A lone phenylalanine stood among the glutamates of one helix in the target, an Hpt domain-containing protein from an unclassified Psychrosphaera. The binder was an antibody Fv. All structures and changes in binding described here were computed, and none was measured.

Target: MMGEETLLKELLALFIEQTRLEIEGLFELLEQKDFIQISHVCHALKGAASNIGANKLNAICFKLELASGSTDISNCLELMQELNDEYVAFKSAIEHELK

Starting Fv: VH: QVQLQESGPGLVKPSETLSLTCTVSGGSIDDSDYKWGWIRQPPGKGLEWIGSINYTENAQYNPSLKSRVTISVDTSKNQFSLKMNSMTAADTAVYYCARLDRILDPRLNVPISSFFAYWGQGTLVTVSS VL: QSALTQPPSVSGAPGQRVAISCTGSSAQNFVISYLHWYQQLPRTAPKLLIYGDNKRRSGVPDRFSGSQSGTSASLVITGLQPEDEADYFCQSRDYIRSADVFGTGTKVTVL

Co-folded model of the target and the binder:
Amino acid sequence: MMGEETLLKELLALFIEQTRLEIEGLFELLEQKDFIQISHVCHALKGAASNIGANKLNAICFKLELASGSTDISNCLELMQELNDEYVAFKSAIEHELK
Amino acid sequence: QVQLQESGPGLVKPSETLSLTCTVSGGSIDDSDYKWGWIRQPPGKGLEWIGSINYTENAQYNPSLKSRVTISVDTSKNQFSLKMNSMTAADTAVYYCARLDRILDPRLNVPISSFFAYWGQGTLVTVSS
Amino acid sequence: QSALTQPPSVSGAPGQRVAISCTGSSAQNFVISYLHWYQQLPRTAPKLLIYGDNKRRSGVPDRFSGSQSGTSASLVITGLQPEDEADYFCQSRDYIRSADVFGTGTKVTVL
């Protein structure tokens, strides 16, 4: 019980850094047209977002996972940009609680 | 270990095409872990990325140069090349080839994010009438 | 038009600390883009110093360090040495334009 707040802050910090890494990775994978790996990254990120209650990030990841199956580069890029925008908003909202 | 060496003419006439080759040794150009790039630097100025290509020949180019640049790969010779059409005096620069390495995602083991890990020595190309 | 702006020059005496900023024009794109740093000694090719914001390449002294925050990144040199006199460039990727972008460059002068 006493370490519960500290553990949550650590999990959020790890989520923020890992999500940053994987969003950049999604842009790189799209440039390579590696839709299989895009799907895998989206699936993992969707699960991580669900675990911490980041509902908007989770919803975008779900759409992007579906879009990767259709191999529509333009749609994937648009969703990746939306994901980045929501990540920036999420990170900004959380930073006060991590200080 | 990996070494890159630019080769090609040092002098190009205005309106003509520059053709440069980068020979790679100590590594293989068709390695999926890497991309291969061209960068230039006008004398006394900063660095400008020209373009990059991967082993599947998927190329990307600086939008300001895209209409006149082609990058290609010759895996049998372990080389990649730059062609730049319609050269002008503004294109006088040192031209570098480089290998782009990628950061590995520790959770998924997927290569992401690229940086210029190894550079050739550079070759000066002068555009002169 | 540069997407990555650096001061044109910084200077310091031997042993002192200097910092070089690298500022992106798009905070949203800059936040996810890893920053990389290169040293270019006079009349030589650039060499990688720092990749992934803060990771030193093998052989780079620990007096070089990098950091990144929302709208800017920094390369810090502590214990400044005469051999550190060089040009320094940051670099990242513009994922909107699918382009690698170098910073405007900073000349470090050792006094």

Numbering runs sequentially along each chain, and residues without a heavy-chain or light-chain label are the target's. Each round mutated the template, meaning the best design so far. The starting Fv had no reliable placement on the target, so its contacts were unknown.

## Round 1

Light-chain V31G removed a small branched side chain from CDR-L1. On this prediction, the mutation weakened binding. No convincing complex emerged to explain why, and the template stayed.

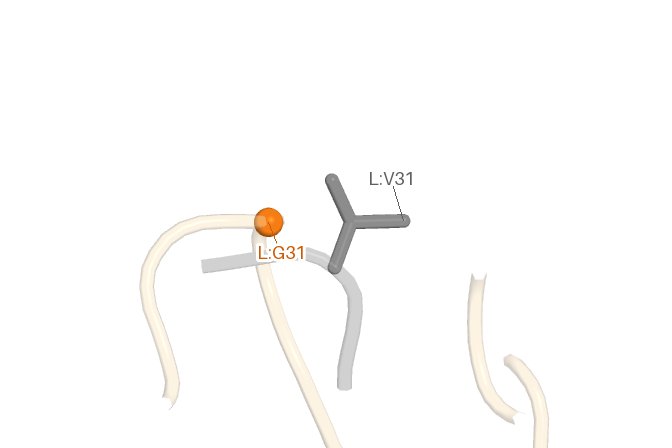
Light-chain V31G, old side chain gray and new orange, with no target residue (blue elsewhere) near enough to draw. Throughout, dashed lines are the polar contacts of just the one model drawn; the text goes by what most predictions agree on, which may be fewer bonds.

## Round 2

Light-chain V31G returned with light-chain Q28N in CDR-L1 and light-chain A99Q in CDR-L3. As modelled, the binder held the target less firmly. Its placement remained uncertain, leaving the cause open.

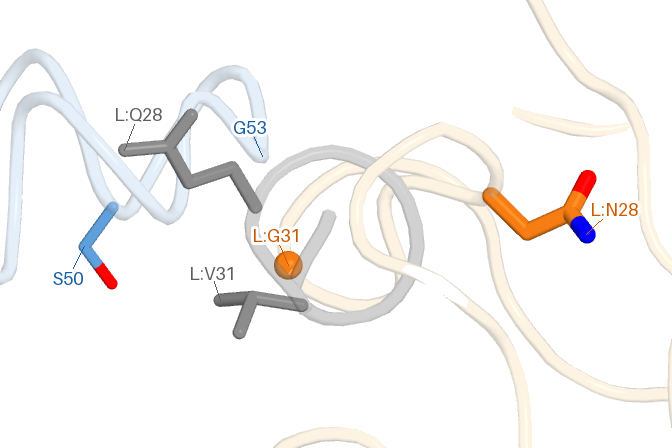
Light-chain V31G and Q28N, overlaid near target S50 and G53.

## Round 3

Light-chain Q28D and L35I added an acid and moved a branch point in CDR-L1, while light-chain R93K exchanged bases in CDR-L3. This variant was expected to bind more weakly than the template. There were still no dependable contacts to interpret.

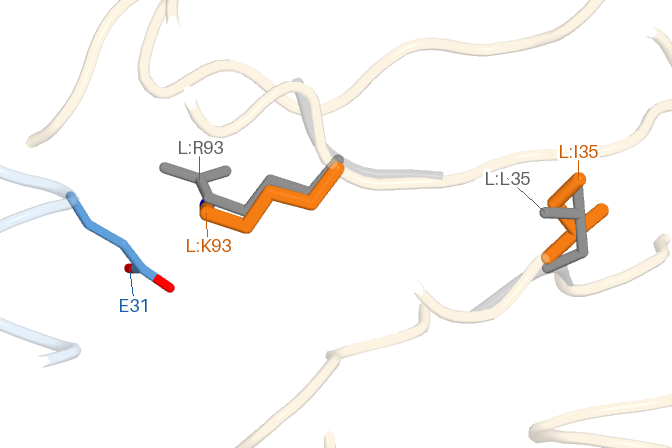
Light-chain R93K and L35I, overlaid near target E31.

## Round 4

Light-chain Y34R, D53S and S98N altered CDR-L1, L2 and L3 respectively, making the chain more positive. The computed binding call was a loss. Added charge might seem suited to an acidic target, but no defined complex resulted.

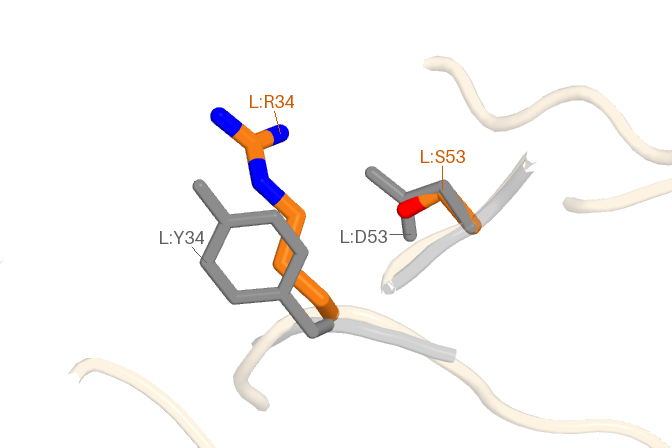
Light-chain Y34R and D53S, with no target residue in drawing range.

## Round 5

Heavy-chain I112V shortened a CDR-H3 side chain, and light-chain Y34I and Y95M removed aromatic rings. The predicted grip loosened. Without a trustworthy structure no mutation could be blamed, and the starting Fv remained the template.

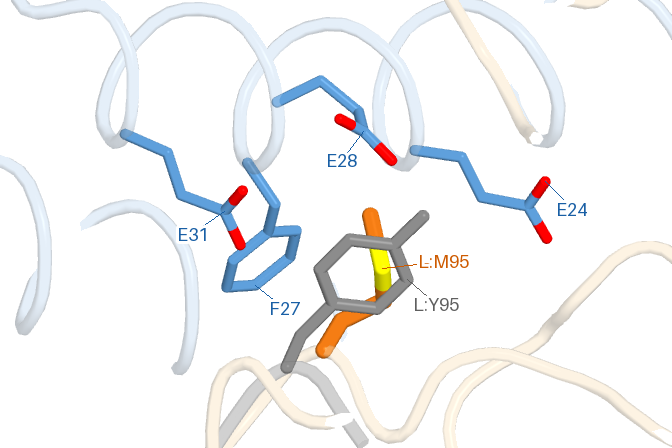
Light-chain Y95M with target E24, F27, E28 and E31.

## Round 6

Heavy-chain D105N and S113G removed a charge and a hydroxyl from CDR-H3, and light-chain I96Y put a phenol ring in CDR-L3. The predicted result was a large improvement in binding, and all three entered the template.

The Fv now sat in a definite position. Light-chain Y96 lay against F27 and Q81, hydrogen bonding to N84, D85 and the Q81 backbone. Heavy-chain N105 bonded to the L21 backbone, while heavy-chain G113 only grazed E24. Shedding an acid near so many glutamates may have helped, though this round could not apportion credit.

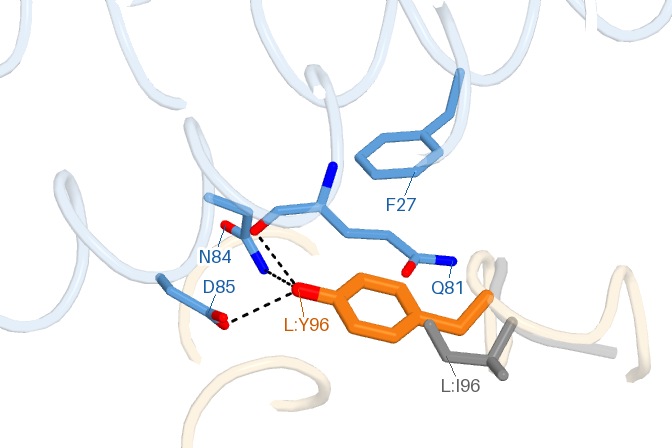
Light-chain I96Y with target F27, Q81, N84 and D85.

## Round 7

Light-chain Y96I alone reverted the tyrosine that reached F27, Q81, N84 and D85. The prediction was for weaker binding, so tyrosine stayed.

Isoleucine kept only the Q81 contact, and heavy-chain P106 came off L21. Tyrosine probably suited this spot because it offered both a ring for F27 and a hydroxyl for the polar neighbours. The complex remained well defined, however, suggesting that the heavy-chain pair had also contributed.

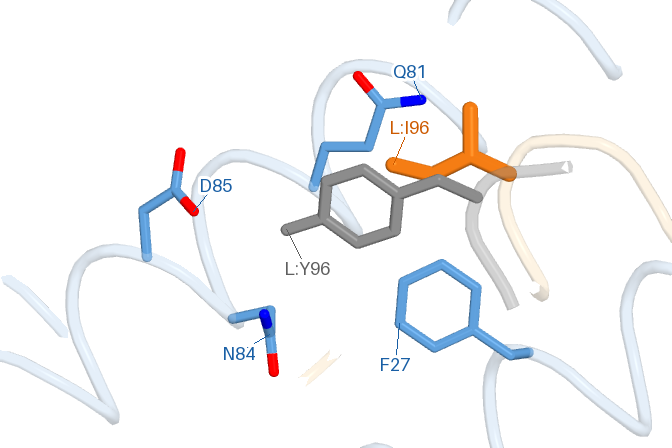
Light-chain Y96I with target F27, Q81, N84 and D85.

## Round 8

Heavy-chain P106A and R107D in CDR-H3 came with light-chain V31E. The proline had rested on L21, and the arginine had touched Q18 and formed a salt bridge with E22. The valine had covered Y87 and V88, its backbone bonded to R20.

In the model, the binder held the target far less firmly. It lost its defined placement and was dropped. Plausibly one new acid repelled E22 and the other suited a hydrophobic patch poorly, but neither was tested alone.

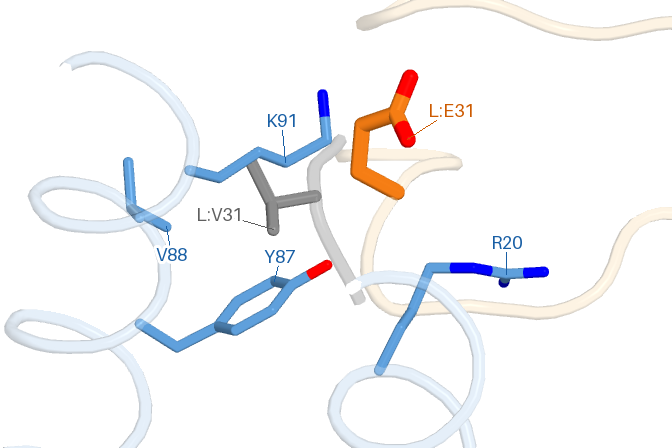
Light-chain V31E with target R20, Y87, V88 and K91.

## Round 9

Heavy-chain L108N replaced a CDR-H3 leucine lying against E22, G25 and V41. Light-chain F30E changed a CDR-L1 residue with no steady partner, and light-chain S98N one that brushed E31. The variant was expected to bind about as tightly as the template, which was retained.

Heavy-chain N108 merely skimmed V41, light-chain E30 grazed V88, and light-chain N98 made no lasting contact. The salt bridge to E31 passed from light-chain R93 to heavy-chain K35, so rearrangement may have offset the lost packing.

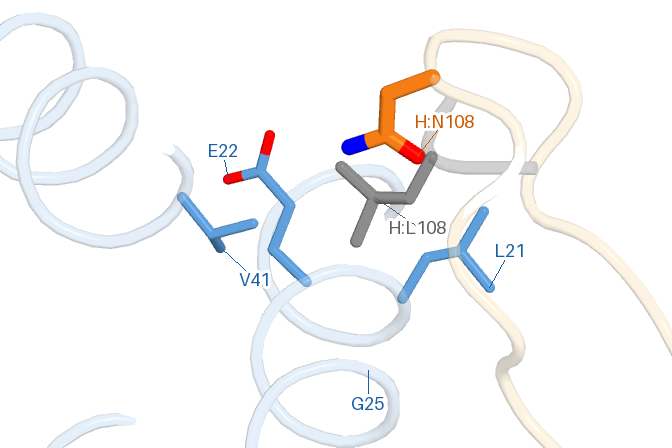
Heavy-chain L108N with target L21, E22, G25 and V41.

## Round 10

Light-chain Y34W, Y95R and Y96Q replaced three tyrosines. The first had leaned on R20, the second had bonded to E24 and touched F27, and the third had bridged F27 and the helix carrying N84. The computed call was a large loss, and the template stood.

No reliable complex survived. Stripping both CDR-L3 rings from F27 was a likely cause, though the bulkier tryptophan could have contributed.

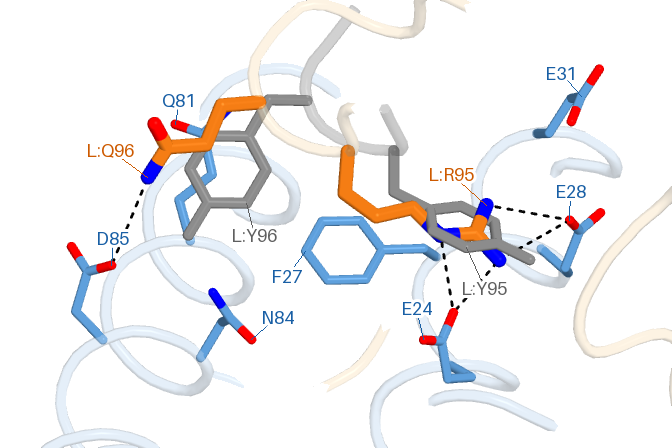
Light-chain Y95R and Y96Q with target E24, F27, Q81 and N84.

## Round 11

Light-chain I32F enlarged a CDR-L1 residue nestled among R20, I23, F27, N84 and Y87, while light-chain Y95P and Y96S replaced the tyrosines on F27. The predicted grip loosened drastically, and the variant was discarded.

Its position could not be established. Loss of the rings, crowding by phenylalanine and a proline constraint on the loop were all possible reasons.

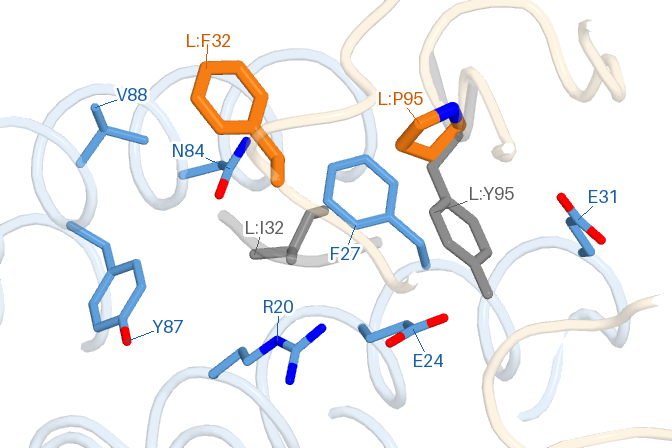
Light-chain I32F and Y95P, overlaid near target R20, E24, F27 and Y87.

## Round 12

Light-chain Q28S, V31G and S33A trimmed CDR-L1. The glutamine had touched N84 and V88 and bonded to D85, the valine had covered Y87 and V88, and the serine had brushed R20 and E24. The predicted result was essentially no change in binding, and the template was kept.

Side-chain packing fell away, but the backbone of light-chain S28 bonded to N84, and those of light-chain I32 and A33 to R20. These bonds perhaps compensated.

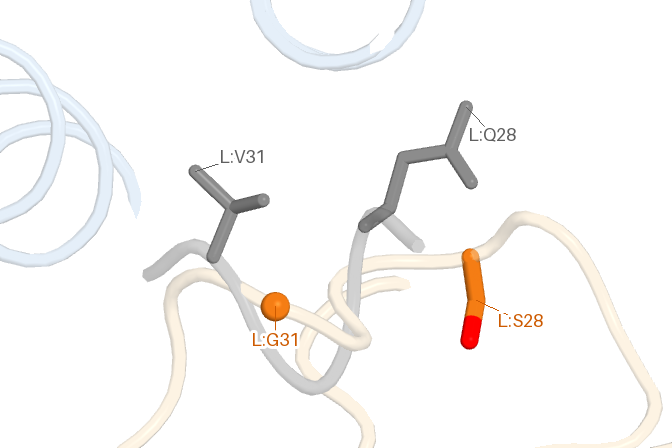
Light-chain Q28S and V31G overlaid, with no target residue in drawing range.

## Round 13

Light-chain Q28D, N29I and I32V changed the glutamine bonded to D85, an asparagine without steady contacts, and the isoleucine reaching I23, F27 and Y87. On this prediction they strengthened binding, and the variant became the template.

Light-chain I29 now met F27, while light-chain V32 gave up F27 but kept its other neighbours. Light-chain D28 bonded to N84 through its backbone, although its charge sat awkwardly near D85. Elsewhere, light-chain Y34 gained L21 and E24, and heavy-chain R107 lost its salt bridge. The loop may have seated better overall, but no single mutation could be credited.

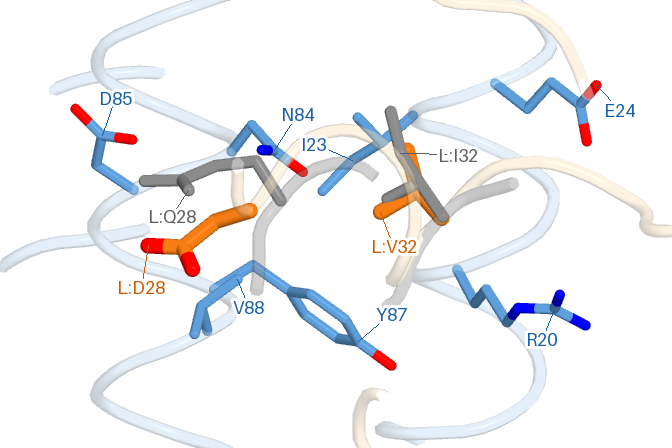
Light-chain I32V and Q28D with target R20, I23, N84, D85 and Y87.

## Round 14

Light-chain Y34L replaced a tyrosine that rested on L21 and made a backbone hydrogen bond with E24. With leucine, the modelled binder held the target more firmly, and the mutation was carried forward.

Leucine preserved those interactions and also lay against E24. Light-chain V32 reached F27 and heavy-chain R107 recovered its bridge to E22, although heavy-chain I112 left E24 and E28. The smaller hydrophobic side chain probably let CDR-L1 fit more snugly. Isoleucine here had been part of a predicted loss in round 5, but on another template and with other mutations.

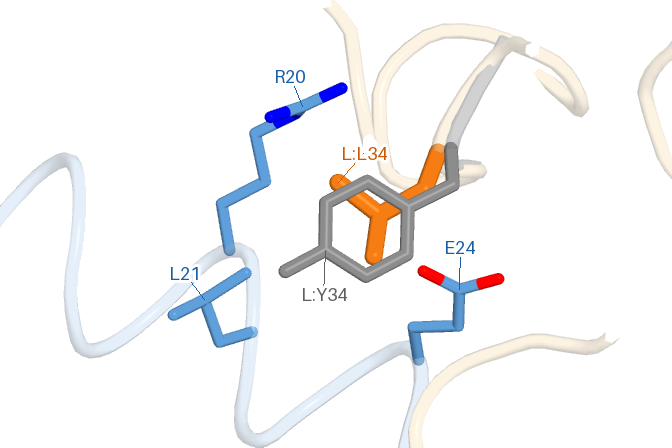
Light-chain Y34L with target R20, L21 and E24.

## Round 15

Light-chain D53Y replaced the salt-bridge partner of R20. Light-chain Y95N replaced a ring lying along E24, F27, E28 and E31, and light-chain S98K a serine bonded to E31. The variant was expected to bind far more weakly than the template, and was set aside.

It had no dependable placement. Removing a charge pair, aromatic packing and hydrogen bonds together probably cost too much, though their shares were unresolved.

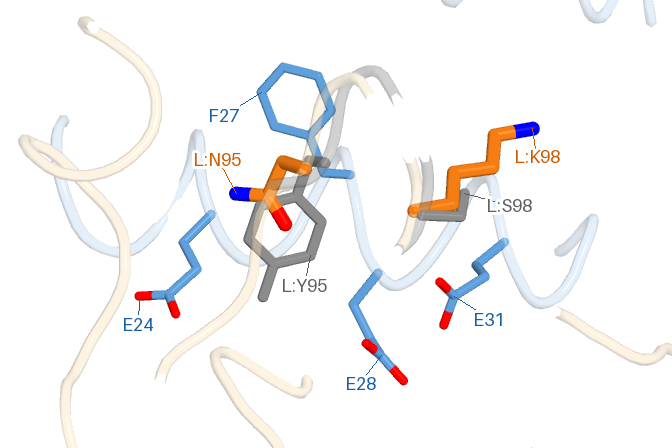
Light-chain Y95N and S98K with target E24, F27, E28 and E31.

## Round 16

Heavy-chain R107N replaced the arginine paired with E22. Light-chain I29N reverted a residue by then only grazing N84, and light-chain V31G removed the valine on Y87 and V88. The computed binding call was a loss, leaving the template unchanged.

Heavy-chain N107 just brushed Q18, and light-chain G31 scarcely reached its neighbours. A new hydrogen bond from light-chain N29 to N84 apparently did not compensate. Since the glycine had been tolerated in round 12, the missing salt bridge was a reasonable but unproven suspect.

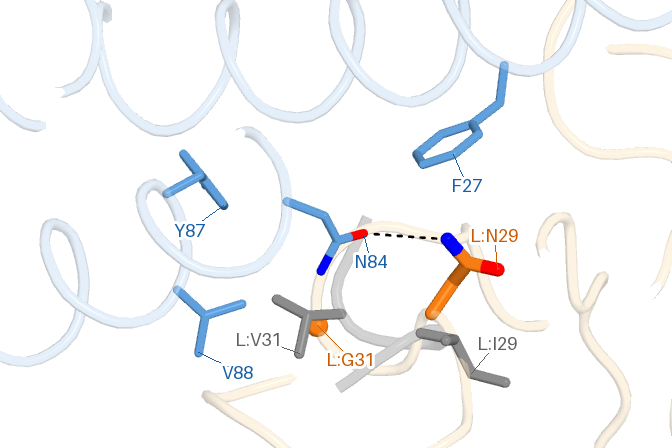
Light-chain V31G and I29N with target F27, N84, Y87 and V88.

## The design and its site

The best design came from round 14 and was predicted to bind far better than the starting Fv, through a confidently modelled interface. It carried heavy-chain D105N and S113G with light-chain Q28D, N29I, I32V, Y34L and I96Y.

Final Fv: VH: QVQLQESGPGLVKPSETLSLTCTVSGGSIDDSDYKWGWIRQPPGKGLEWIGSINYTENAQYNPSLKSRVTISVDTSKNQFSLKMNSMTAADTAVYYCARLDRILNPRLNVPIGSFFAYWGQGTLVTVSS VL: QSALTQPPSVSGAPGQRVAISCTGSSADIFVVSLLHWYQQLPRTAPKLLIYGDNKRRSGVPDRFSGSQSGTSASLVITGLQPEDEADYFCQSRDYYRSADVFGTGTKVTVL

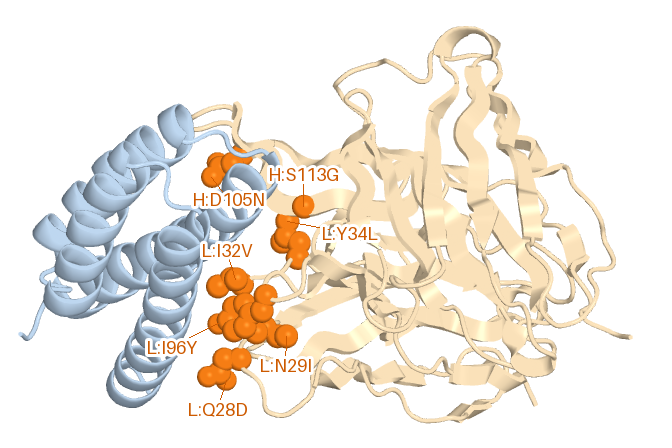
The final complex, target pale blue and binder pale orange, with mutated side chains as orange spheres.

The predictions favored tyrosines at light-chain 95 and 96, with rings against F27 and hydrogen bonds to E24, E28 and N84. They also favored modest aliphatic side chains in CDR-L1: valines at light-chain 31 and 32 over the patch formed by I23, F27, Y87 and V88, and leucine at light-chain 34 on L21. Only light-chain Y96 and L34 were supported by single mutations within a defined complex.

Around that centre, the favored design matched charges, pairing light-chain D53 with R20, light-chain R93 with E31 and heavy-chain R107 with E22. Hydrophobic heavy-chain L108, V110 and I112 covered V41, L29 and L21 respectively. The combinations to avoid, on these predictions, were those that removed the CDR-L3 rings, broke or reversed the charge pairs at R20 and E22, or put an acid against Y87 and V88.